# Reviewing a minibinder against a biotin/lipoyl-containing protein

A phenylalanine in a surface loop, surrounded by glutamates, glutamines and small hydrophobic residues, distinguishes this site. The target is a biotin/lipoyl-containing protein from an unclassified Thalassospira, possibly just one domain of it. No binder here has been made or assayed; all structures and binding effects are predictions.

Target sequence: MNQRGGTYNVNMPNFGNLGTYSVVEIFVQPGQVVAVEQPLLTVEANKTSSEVSAPVQGVVGTIMVSVGDEVYSGACVMTINT

Starting binder, 87 residues: SSVRAVVKSEEEFRRLLEEQGLSPEDIEELIRHYREARREAEERGEDPNNIRVHIWVAPPVPGVPAAASPRPYSVNIGGRNYYRNLQ

Here is the predicted structure of the unmutated complex.
């Protein structure tokens, strides 16, 4: 049975704002096992909050952002080790 | 699905956790953390009846008894994250 480990980059989705989003909540921490669709972090722009959820199951690796950071759509916000 | 709320009381928080299907043991542990969050808010001069919470509980696995496989969860209470990994 072939097993392949990998690192999945969780990128900031395009929620429709052309500017930046502020990170307002990080809902997980490194080493935590996450399921598909599990909430990872919340961002805010123009007083509207948006949630970034896990695209795959795995173990949270590095979190590249902190609460208060500004991020663009497409930026890598964390990794998930599969 | 996740639930976000600003909870006014321990009873309200307990009800939200019960609605998500957490075990009594997990609920009591999270209630202890909620009590700490209230104390910390008071120490900072903040309203302890205004604690933000964010609750996610993994869906139950069909055919697996709940007692045999505690459900993974992630719960943020007042900015601190508490969780159970998949076992």
């Amino acid at each position: 049975m072939n097993q392949r480990g990998g690192t999945y980059n969780v990128n900031m989705p395009n929620f429709g704002n052309l500017g930046t989003y502020s990170v307002v909540e990080i809902f997980v921490q490194p080493g935590q096992v996450v399921a598909v669709e599990q909430p990872l972090l919340t961002v805010e722009a123009n007083k509207t909050s948006s949630e970034v959820s896990a695209p795959v199951q795995g173990v949270v690796g590095t979190i590249m952002v902190s609460v208060g950071d500004e991020v663009y759509s497409g930026a890598c916000v964390m990794t998930i080790n599969t | 699905s996740s639930v976000r709320a600003v909870v006014k009381s321990e009873e309200e928080f307990r009800r939200l956790l019960e609605e998500q299907g957490l075990s009594p043991e997990d609920i009591e542990e999270l209630i202890r953390h909620y009590r700490e969050a209230r104390r910390e808010a008071e120490e900072r001069g903040e309203d302890p009846n205004n604690i933000r919470v964010h609750i996610w509980v993994a869906p139950p696995v069909p055919g697996v008894p709940a007692a045999a496989s505690p459900r993974p969860y992630s719960v943020n209470i007042g900015g601190r994250n508490y969780y159970r990994n998949l076992q």

The binder presents four strands and a loop to the region around target Phe27. Each step mutates the binder and is compared with the current lead, the best design so far.

## Step 1: p.Trp56Ile

The mutation p.Trp56Ile is predicted to impair binding severely. On the binder's second strand, Trp56 covers target Phe27, Ala35, Gln38 and Pro39. The variant has no reliable docking, probably because isoleucine cannot span a patch that suits a broad, flat ring.

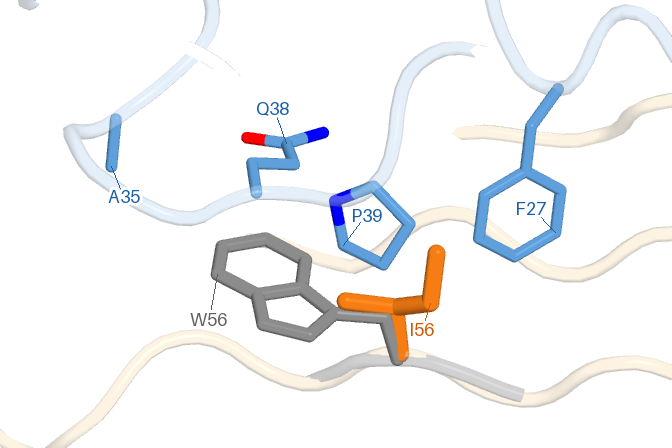
The p.Trp56Ile variant is overlaid on the earlier pose near target Phe27, Ala35, Gln38 and Pro39, with the old side chain gray, the new one orange and target residues blue. These views use one predicted model apiece and draw its polar contacts as dashes; only those that persist from model to model count as bonds in the text.

## Step 2: p.Asn85His

With p.Asn85His, the design is less likely to bind, by the model. The loop residue Asn85 rests on target Gln32 and Val33 and hydrogen-bonds to the latter's backbone. Histidine leaves the placement uncertain; its ring may not reproduce the amide's bonding geometry.

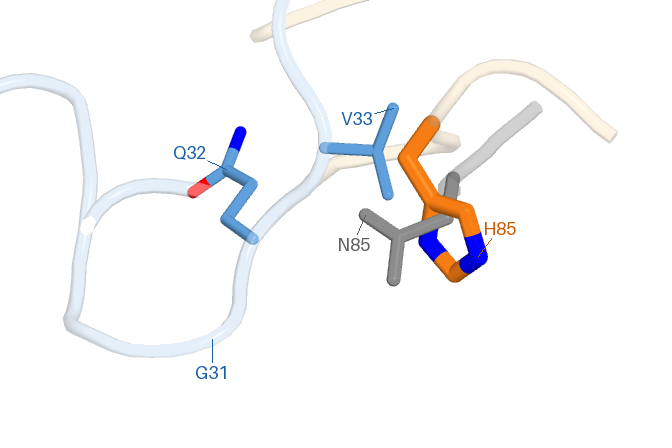
The p.Asn85His site is shown with target Gly31, Gln32 and Val33.

## Step 3: p.Ser2Tyr

The predicted effect of p.Ser2Tyr is negative. Ser2, on the first strand, hydrogen-bonds to target Glu51. Tyrosine keeps a hydroxyl but holds it much farther out, which may explain why the model finds no convincing complex.

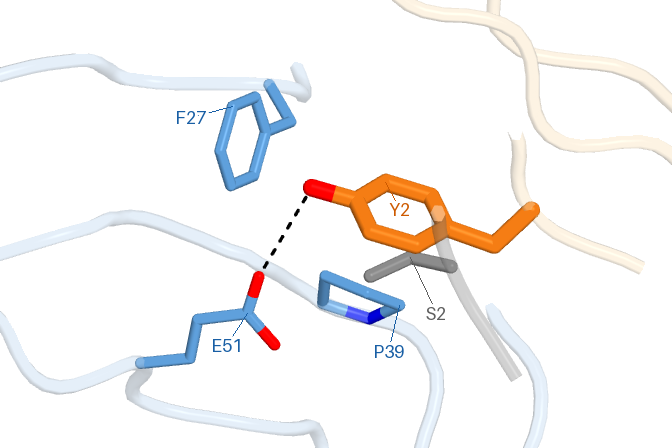
The p.Ser2Tyr site is shown with target Phe27, Pro39 and Glu51.

## Step 4: p.Asn76Phe and p.Asn81Glu

Together, p.Asn76Phe and p.Asn81Glu are predicted to destabilize the complex greatly. Asn76, on the third strand, lies against target Phe27, while Asn81, on the fourth, hydrogen-bonds to target Gln32. No dependable pose remains, and either added bulk or added charge could be responsible.

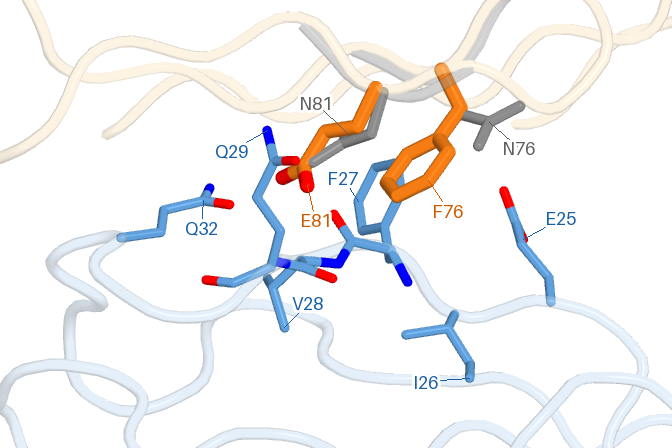
The p.Asn76Phe and p.Asn81Glu variant is overlaid on the earlier pose near target Glu25, Phe27 and Gln32.

## Step 5: p.Arg4His

The mutation p.Arg4His is predicted to improve binding. This first-strand position trades a salt bridge with target Glu51 and a hydrogen bond to Thr42 for packing on Phe27. Binder Asn76 also gains a bond to the Phe27 backbone, and binder Leu86 meets target Ala35. The closer fit around the phenylalanine may outweigh the lost charge pair. His4 is carried forward.

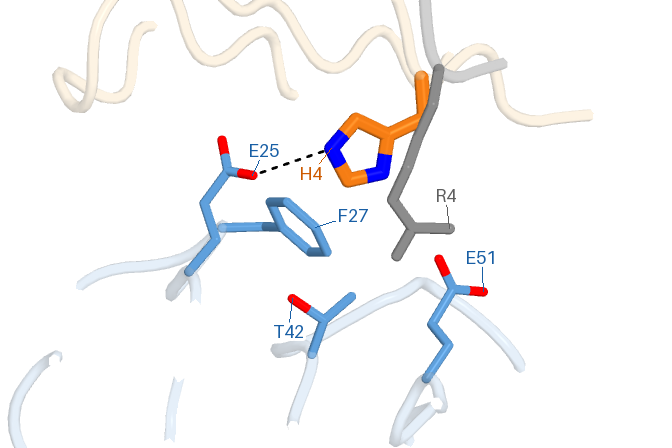
The p.Arg4His site is shown with target Phe27, Thr42 and Glu51.

## Step 6: p.Asn81Ser

The p.Asn81Ser variant scores far below the current lead in the model. Asn81 hydrogen-bonds to target Gln32, whereas serine yields no trustworthy docking. It stays polar but may be too short to replace the amide.

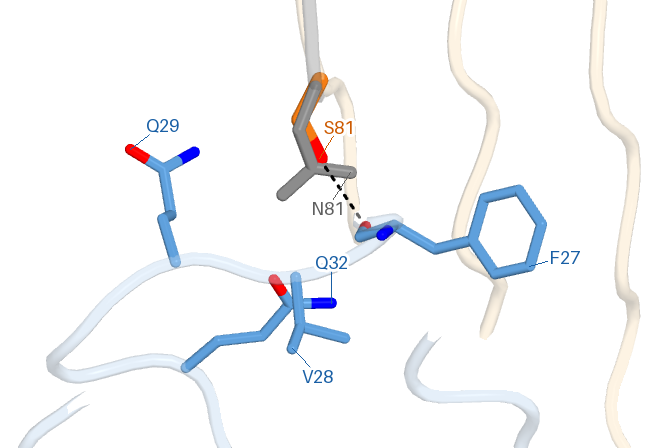
The p.Asn81Ser site is shown with target Phe27, Gln29 and Gln32.

## Step 7: p.Ser74Tyr and p.Asn85Val

Combining p.Ser74Tyr and p.Asn85Val has a strongly negative predicted effect. Ser74, on the third strand, hydrogen-bonds to target Gln32 and the Phe27 backbone, and Asn85 to the Val33 backbone. The variant cannot be placed with confidence. Tyrosine may crowd its site and valine's side chain cannot hydrogen-bond, but the two effects are not separable.

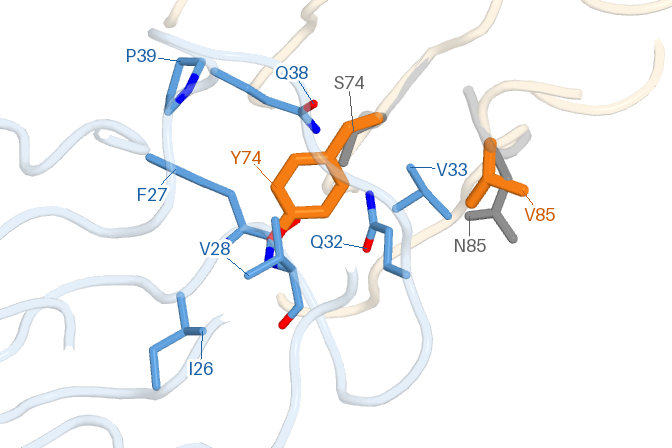
The p.Ser74Tyr and p.Asn85Val variant is overlaid on the earlier pose near target Phe27, Gln32 and Val33.

## Step 8: p.Asn85Tyr

On its own, p.Asn85Tyr is predicted to impair binding sharply. Where asparagine bonds to the backbone of target Val33, tyrosine gives no settled arrangement. Read with the histidine result, this suggests that the position needs a compact amide.

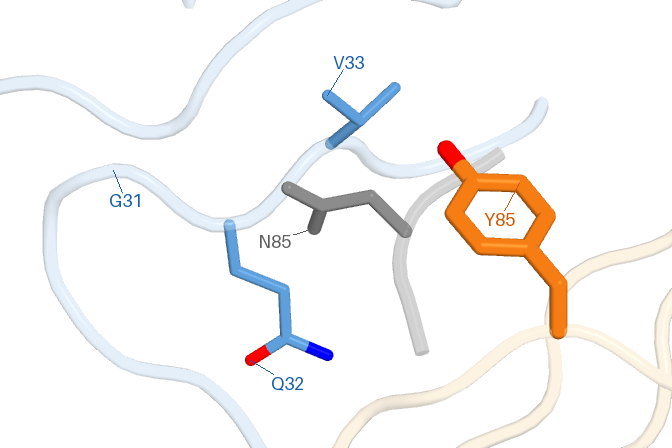
The p.Asn85Tyr variant is overlaid on the earlier pose near target Gly31, Gln32 and Val33.

## Step 9: p.Tyr83Thr and p.Asn85Trp

A binder carrying p.Tyr83Thr and p.Asn85Trp is much less likely to bind, by the model. The fourth strand loses the ring that lies on target Gln29 and Gln32, and the loop loses its amide at Val33. Docking becomes unreliable. Since other rings at 85 already fare poorly, little can be concluded about Tyr83.

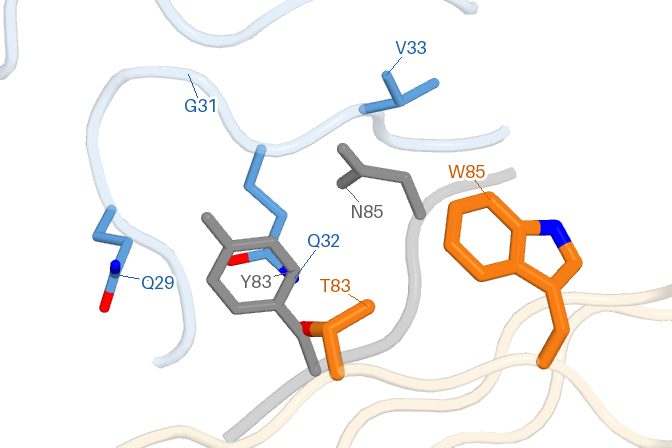
The p.Tyr83Thr and p.Asn85Trp variant is overlaid on the earlier pose near target Gln29, Gln32 and Val33.

## Step 10: p.Asn81Gln

The mutation p.Asn81Gln is predicted to destabilize the complex markedly. Glutamine retains the amide that bonds to target Gln32 and adds only one methylene, yet no credible pose emerges. With serine also disfavored, reach appears to matter as well as polarity.

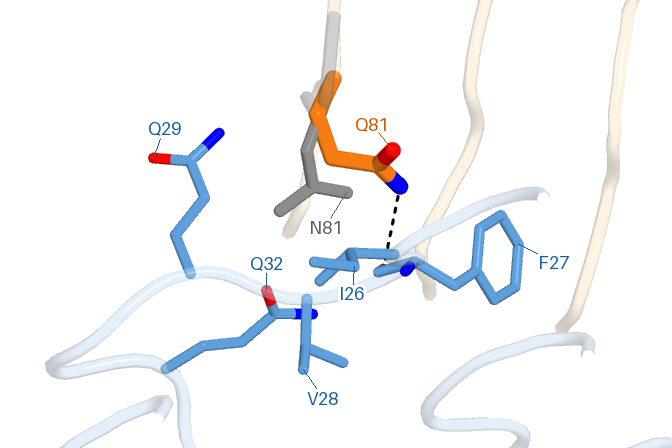
The p.Asn81Gln site is shown with target Phe27, Gln29 and Gln32.

## Step 11: p.His4Lys

For p.His4Lys, the predicted effect is negative. Lysine hydrogen-bonds to target Thr42 but gives up histidine's packing on Phe27, and binder Asn76 loses its bond to the Phe27 backbone. The new charge forms no salt bridge with target Glu51, so it seems to offer little in return.

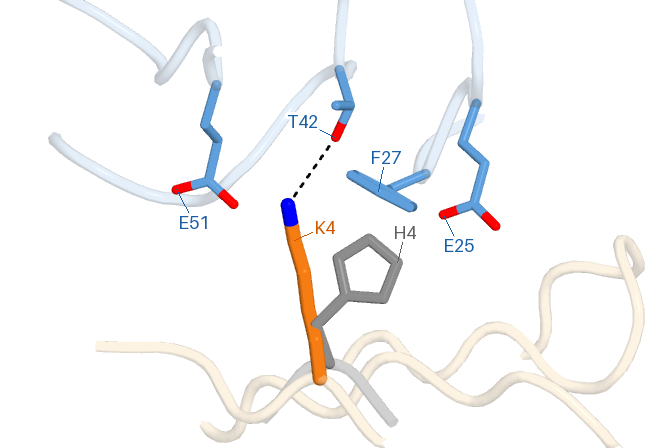
The p.His4Lys site is shown with target Phe27, Thr42 and Glu51.

## Step 12: p.His4Arg and p.Ala58Pro

The pair p.His4Arg and p.Ala58Pro is predicted to stabilize the complex. Arg4 leaves target Phe27 and recovers its salt bridge with Glu51. Binder Trp56 gains a hydrogen bond to target Gln38, and binder Asn85 adds packing on Gln32 and a bond to the Gly31 backbone, although Asn76 loses its backbone bond.

Both mutations are kept, so the current lead differs from the start only by Pro58. That points to the proline, which makes no lasting target contact but may stiffen its loop.

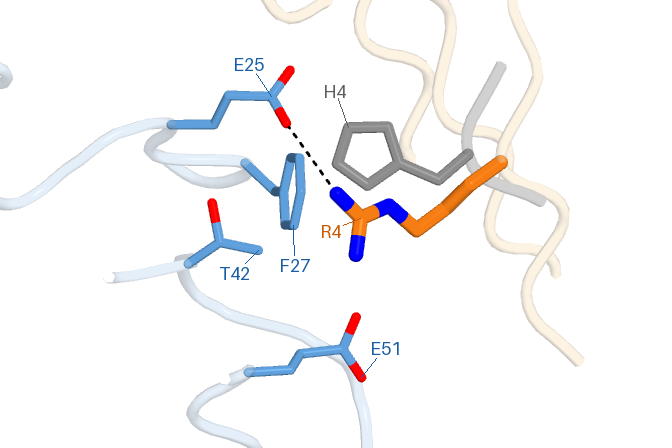
The p.His4Arg site is shown with target Phe27, Thr42 and Glu51.

## Step 13: p.Trp56Phe and p.Asn81Thr

With p.Trp56Phe and p.Asn81Thr, the modelled complex scores below the current lead. Phe56 packs on target Phe27, Gln38 and Pro39 but cannot make tryptophan's hydrogen bond to Gln38. Thr81 stays on Phe27 and exchanges the Gln32 bond for bonds to the Ile26 backbone and, through its own backbone, Gln29.

At target Glu25, binder His54 gains a hydrogen bond while binder Arg52 loses a salt bridge. The new contacts apparently do not repay the losses, and neither mutation can be singled out.

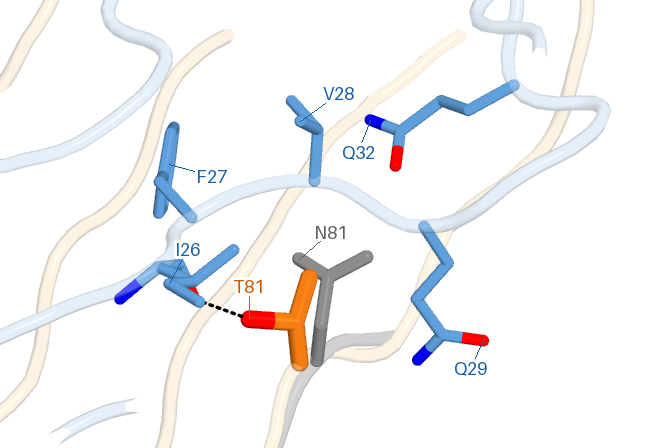
The p.Asn81Thr site is shown with target Ile26, Phe27, Gln29 and Gln32.

## Step 14: p.His54Val and p.Tyr83Leu

Introducing p.His54Val and p.Tyr83Leu is predicted to impair binding heavily. His54, on the second strand, lies against target Phe27 and Pro39, and Tyr83 against Gln29 and Gln32. With both planar, polar side chains replaced by branched hydrocarbons, the binder finds no clear seat. Either change might account for this.

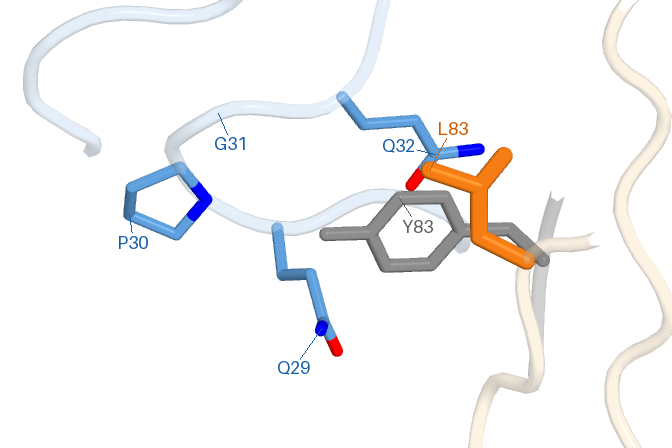
The p.Tyr83Leu site is overlaid on the earlier pose near target Gln29 and Gln32.

## Step 15: p.Asn81Ala and p.Leu86Phe

The predicted effect of p.Asn81Ala with p.Leu86Phe is strongly negative. Asn81 touches target Phe27 and bonds to Gln32, while the loop residue Leu86 sits on target Val33 and Ala35. The variant's position is unresolved. Losing the amide could suffice, so phenylalanine's own effect remains unknown.

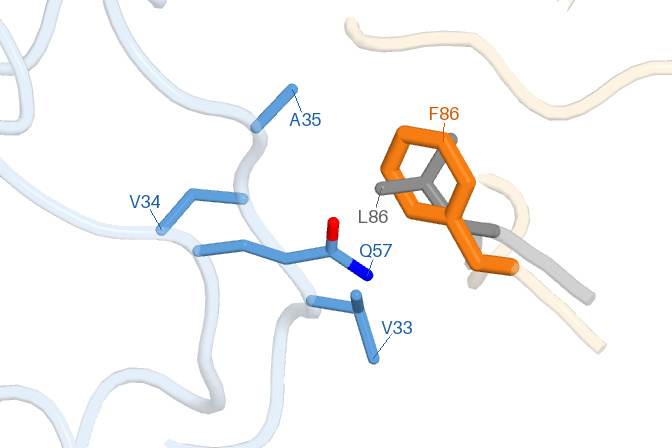
The p.Leu86Phe site is shown with target Val33 and Ala35.

## Step 16: p.Leu22Phe

The p.Leu22Phe variant is more likely to bind, by the model. Neither residue at this binder loop position touches the target consistently, though binder Asn76 gains a hydrogen bond to the target Ile26 backbone. Altered packing within the binder is a possible cause, which the contacts cannot establish. Phe22 joins the current lead.

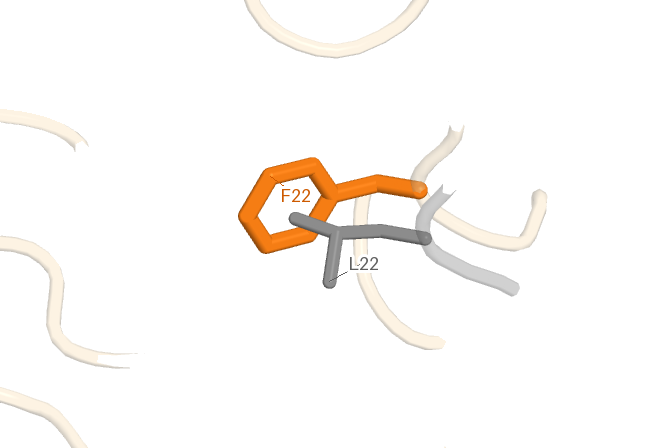
The p.Leu22Phe site is shown, with no target residue close enough to draw.

## Step 17: p.Asn76Asp

The mutation p.Asn76Asp is predicted to destabilize the complex substantially. Aspartate still packs on target Phe27 but loses the bond to the Ile26 backbone and brings a negative charge close to Glu25. Repulsion likely dominates, even though binder Trp56 and Ser74 gain packing on Phe27 and His54 bonds to Glu25.

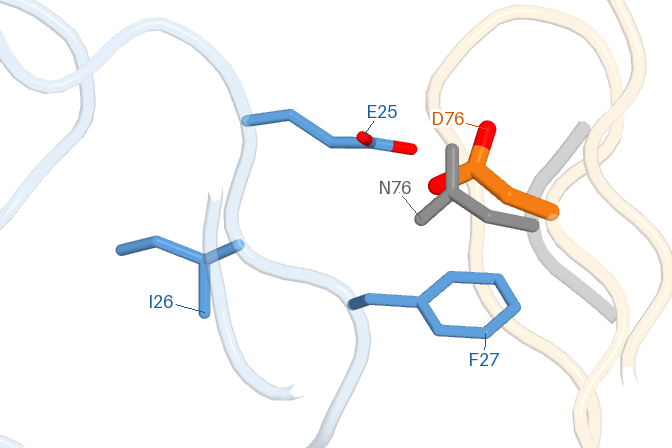
The p.Asn76Asp site is shown with target Glu25, Ile26 and Phe27.

## Step 18: p.His54Gln and p.Asn76Thr

Together, p.His54Gln and p.Asn76Thr are predicted to improve binding. Both new residues pack on target Phe27, although position 54 leaves Pro39 and position 76 loses its Ile26 bond. Binder Ser2 now meets Pro39, and binder Asn81 bonds to target Gln29 through both side chain and backbone.

Threonine drops the same bond as aspartate, which supports charge as the problem in step 17. Both mutations are kept and share the credit.

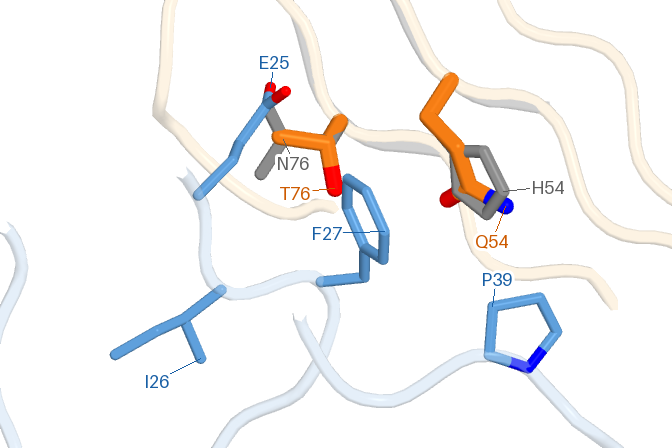
The p.His54Gln and p.Asn76Thr sites are shown with target Glu25, Ile26, Phe27 and Pro39.

## The best design

The design from step 18 is the best overall, scoring far above the start with a confidently predicted interface. Its net mutations are p.Leu22Phe, p.His54Gln, p.Ala58Pro and p.Asn76Thr.

Final binder: SSVRAVVKSEEEFRRLLEEQGFSPEDIEELIRHYREARREAEERGEDPNNIRVQIWVPPPVPGVPAAASPRPYSVTIGGRNYYRNLQ

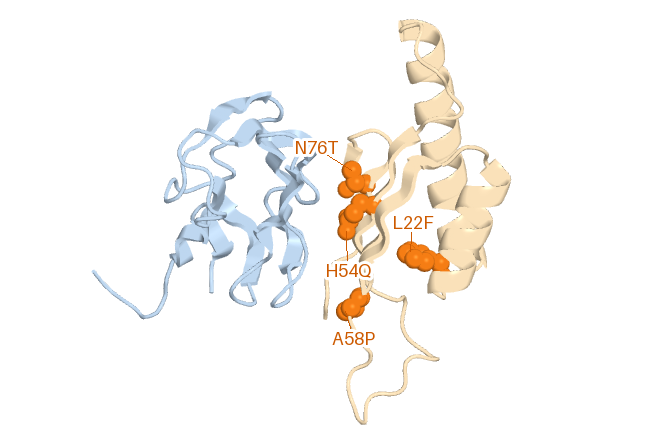
The whole final complex is shown with the target pale blue, the binder pale orange and side chains that differ from the start as orange spheres.

## What this target wants

The predictions favor surrounding target Phe27 with neutral, polar side chains. Binder Gln54, Thr76 and Asn81 pack on it, while Ser74 and Asn81 bond to its backbone. A broad ring at binder position 56, preferably tryptophan, covers target Gln38 and Pro39.

Along target Gln29 to Val33, the model prefers asparagine at binder positions 81 and 85, where even single substitutions are costly. Tyr83 and Leu86 add packing there, but like Ser74 they are only ever mutated in pairs, so their individual importance is less certain.

Binder position 4 can offer arginine to target Glu51 or histidine to Phe27, and position 2 favors serine over tyrosine. Away from the interface, Phe22 and Pro58 appear to help indirectly.

The predictions argue against a negative charge at binder position 76 beside target Glu25, isoleucine at 56, lysine at 4, rings at 85, and shortening or lengthening the side chain at 81.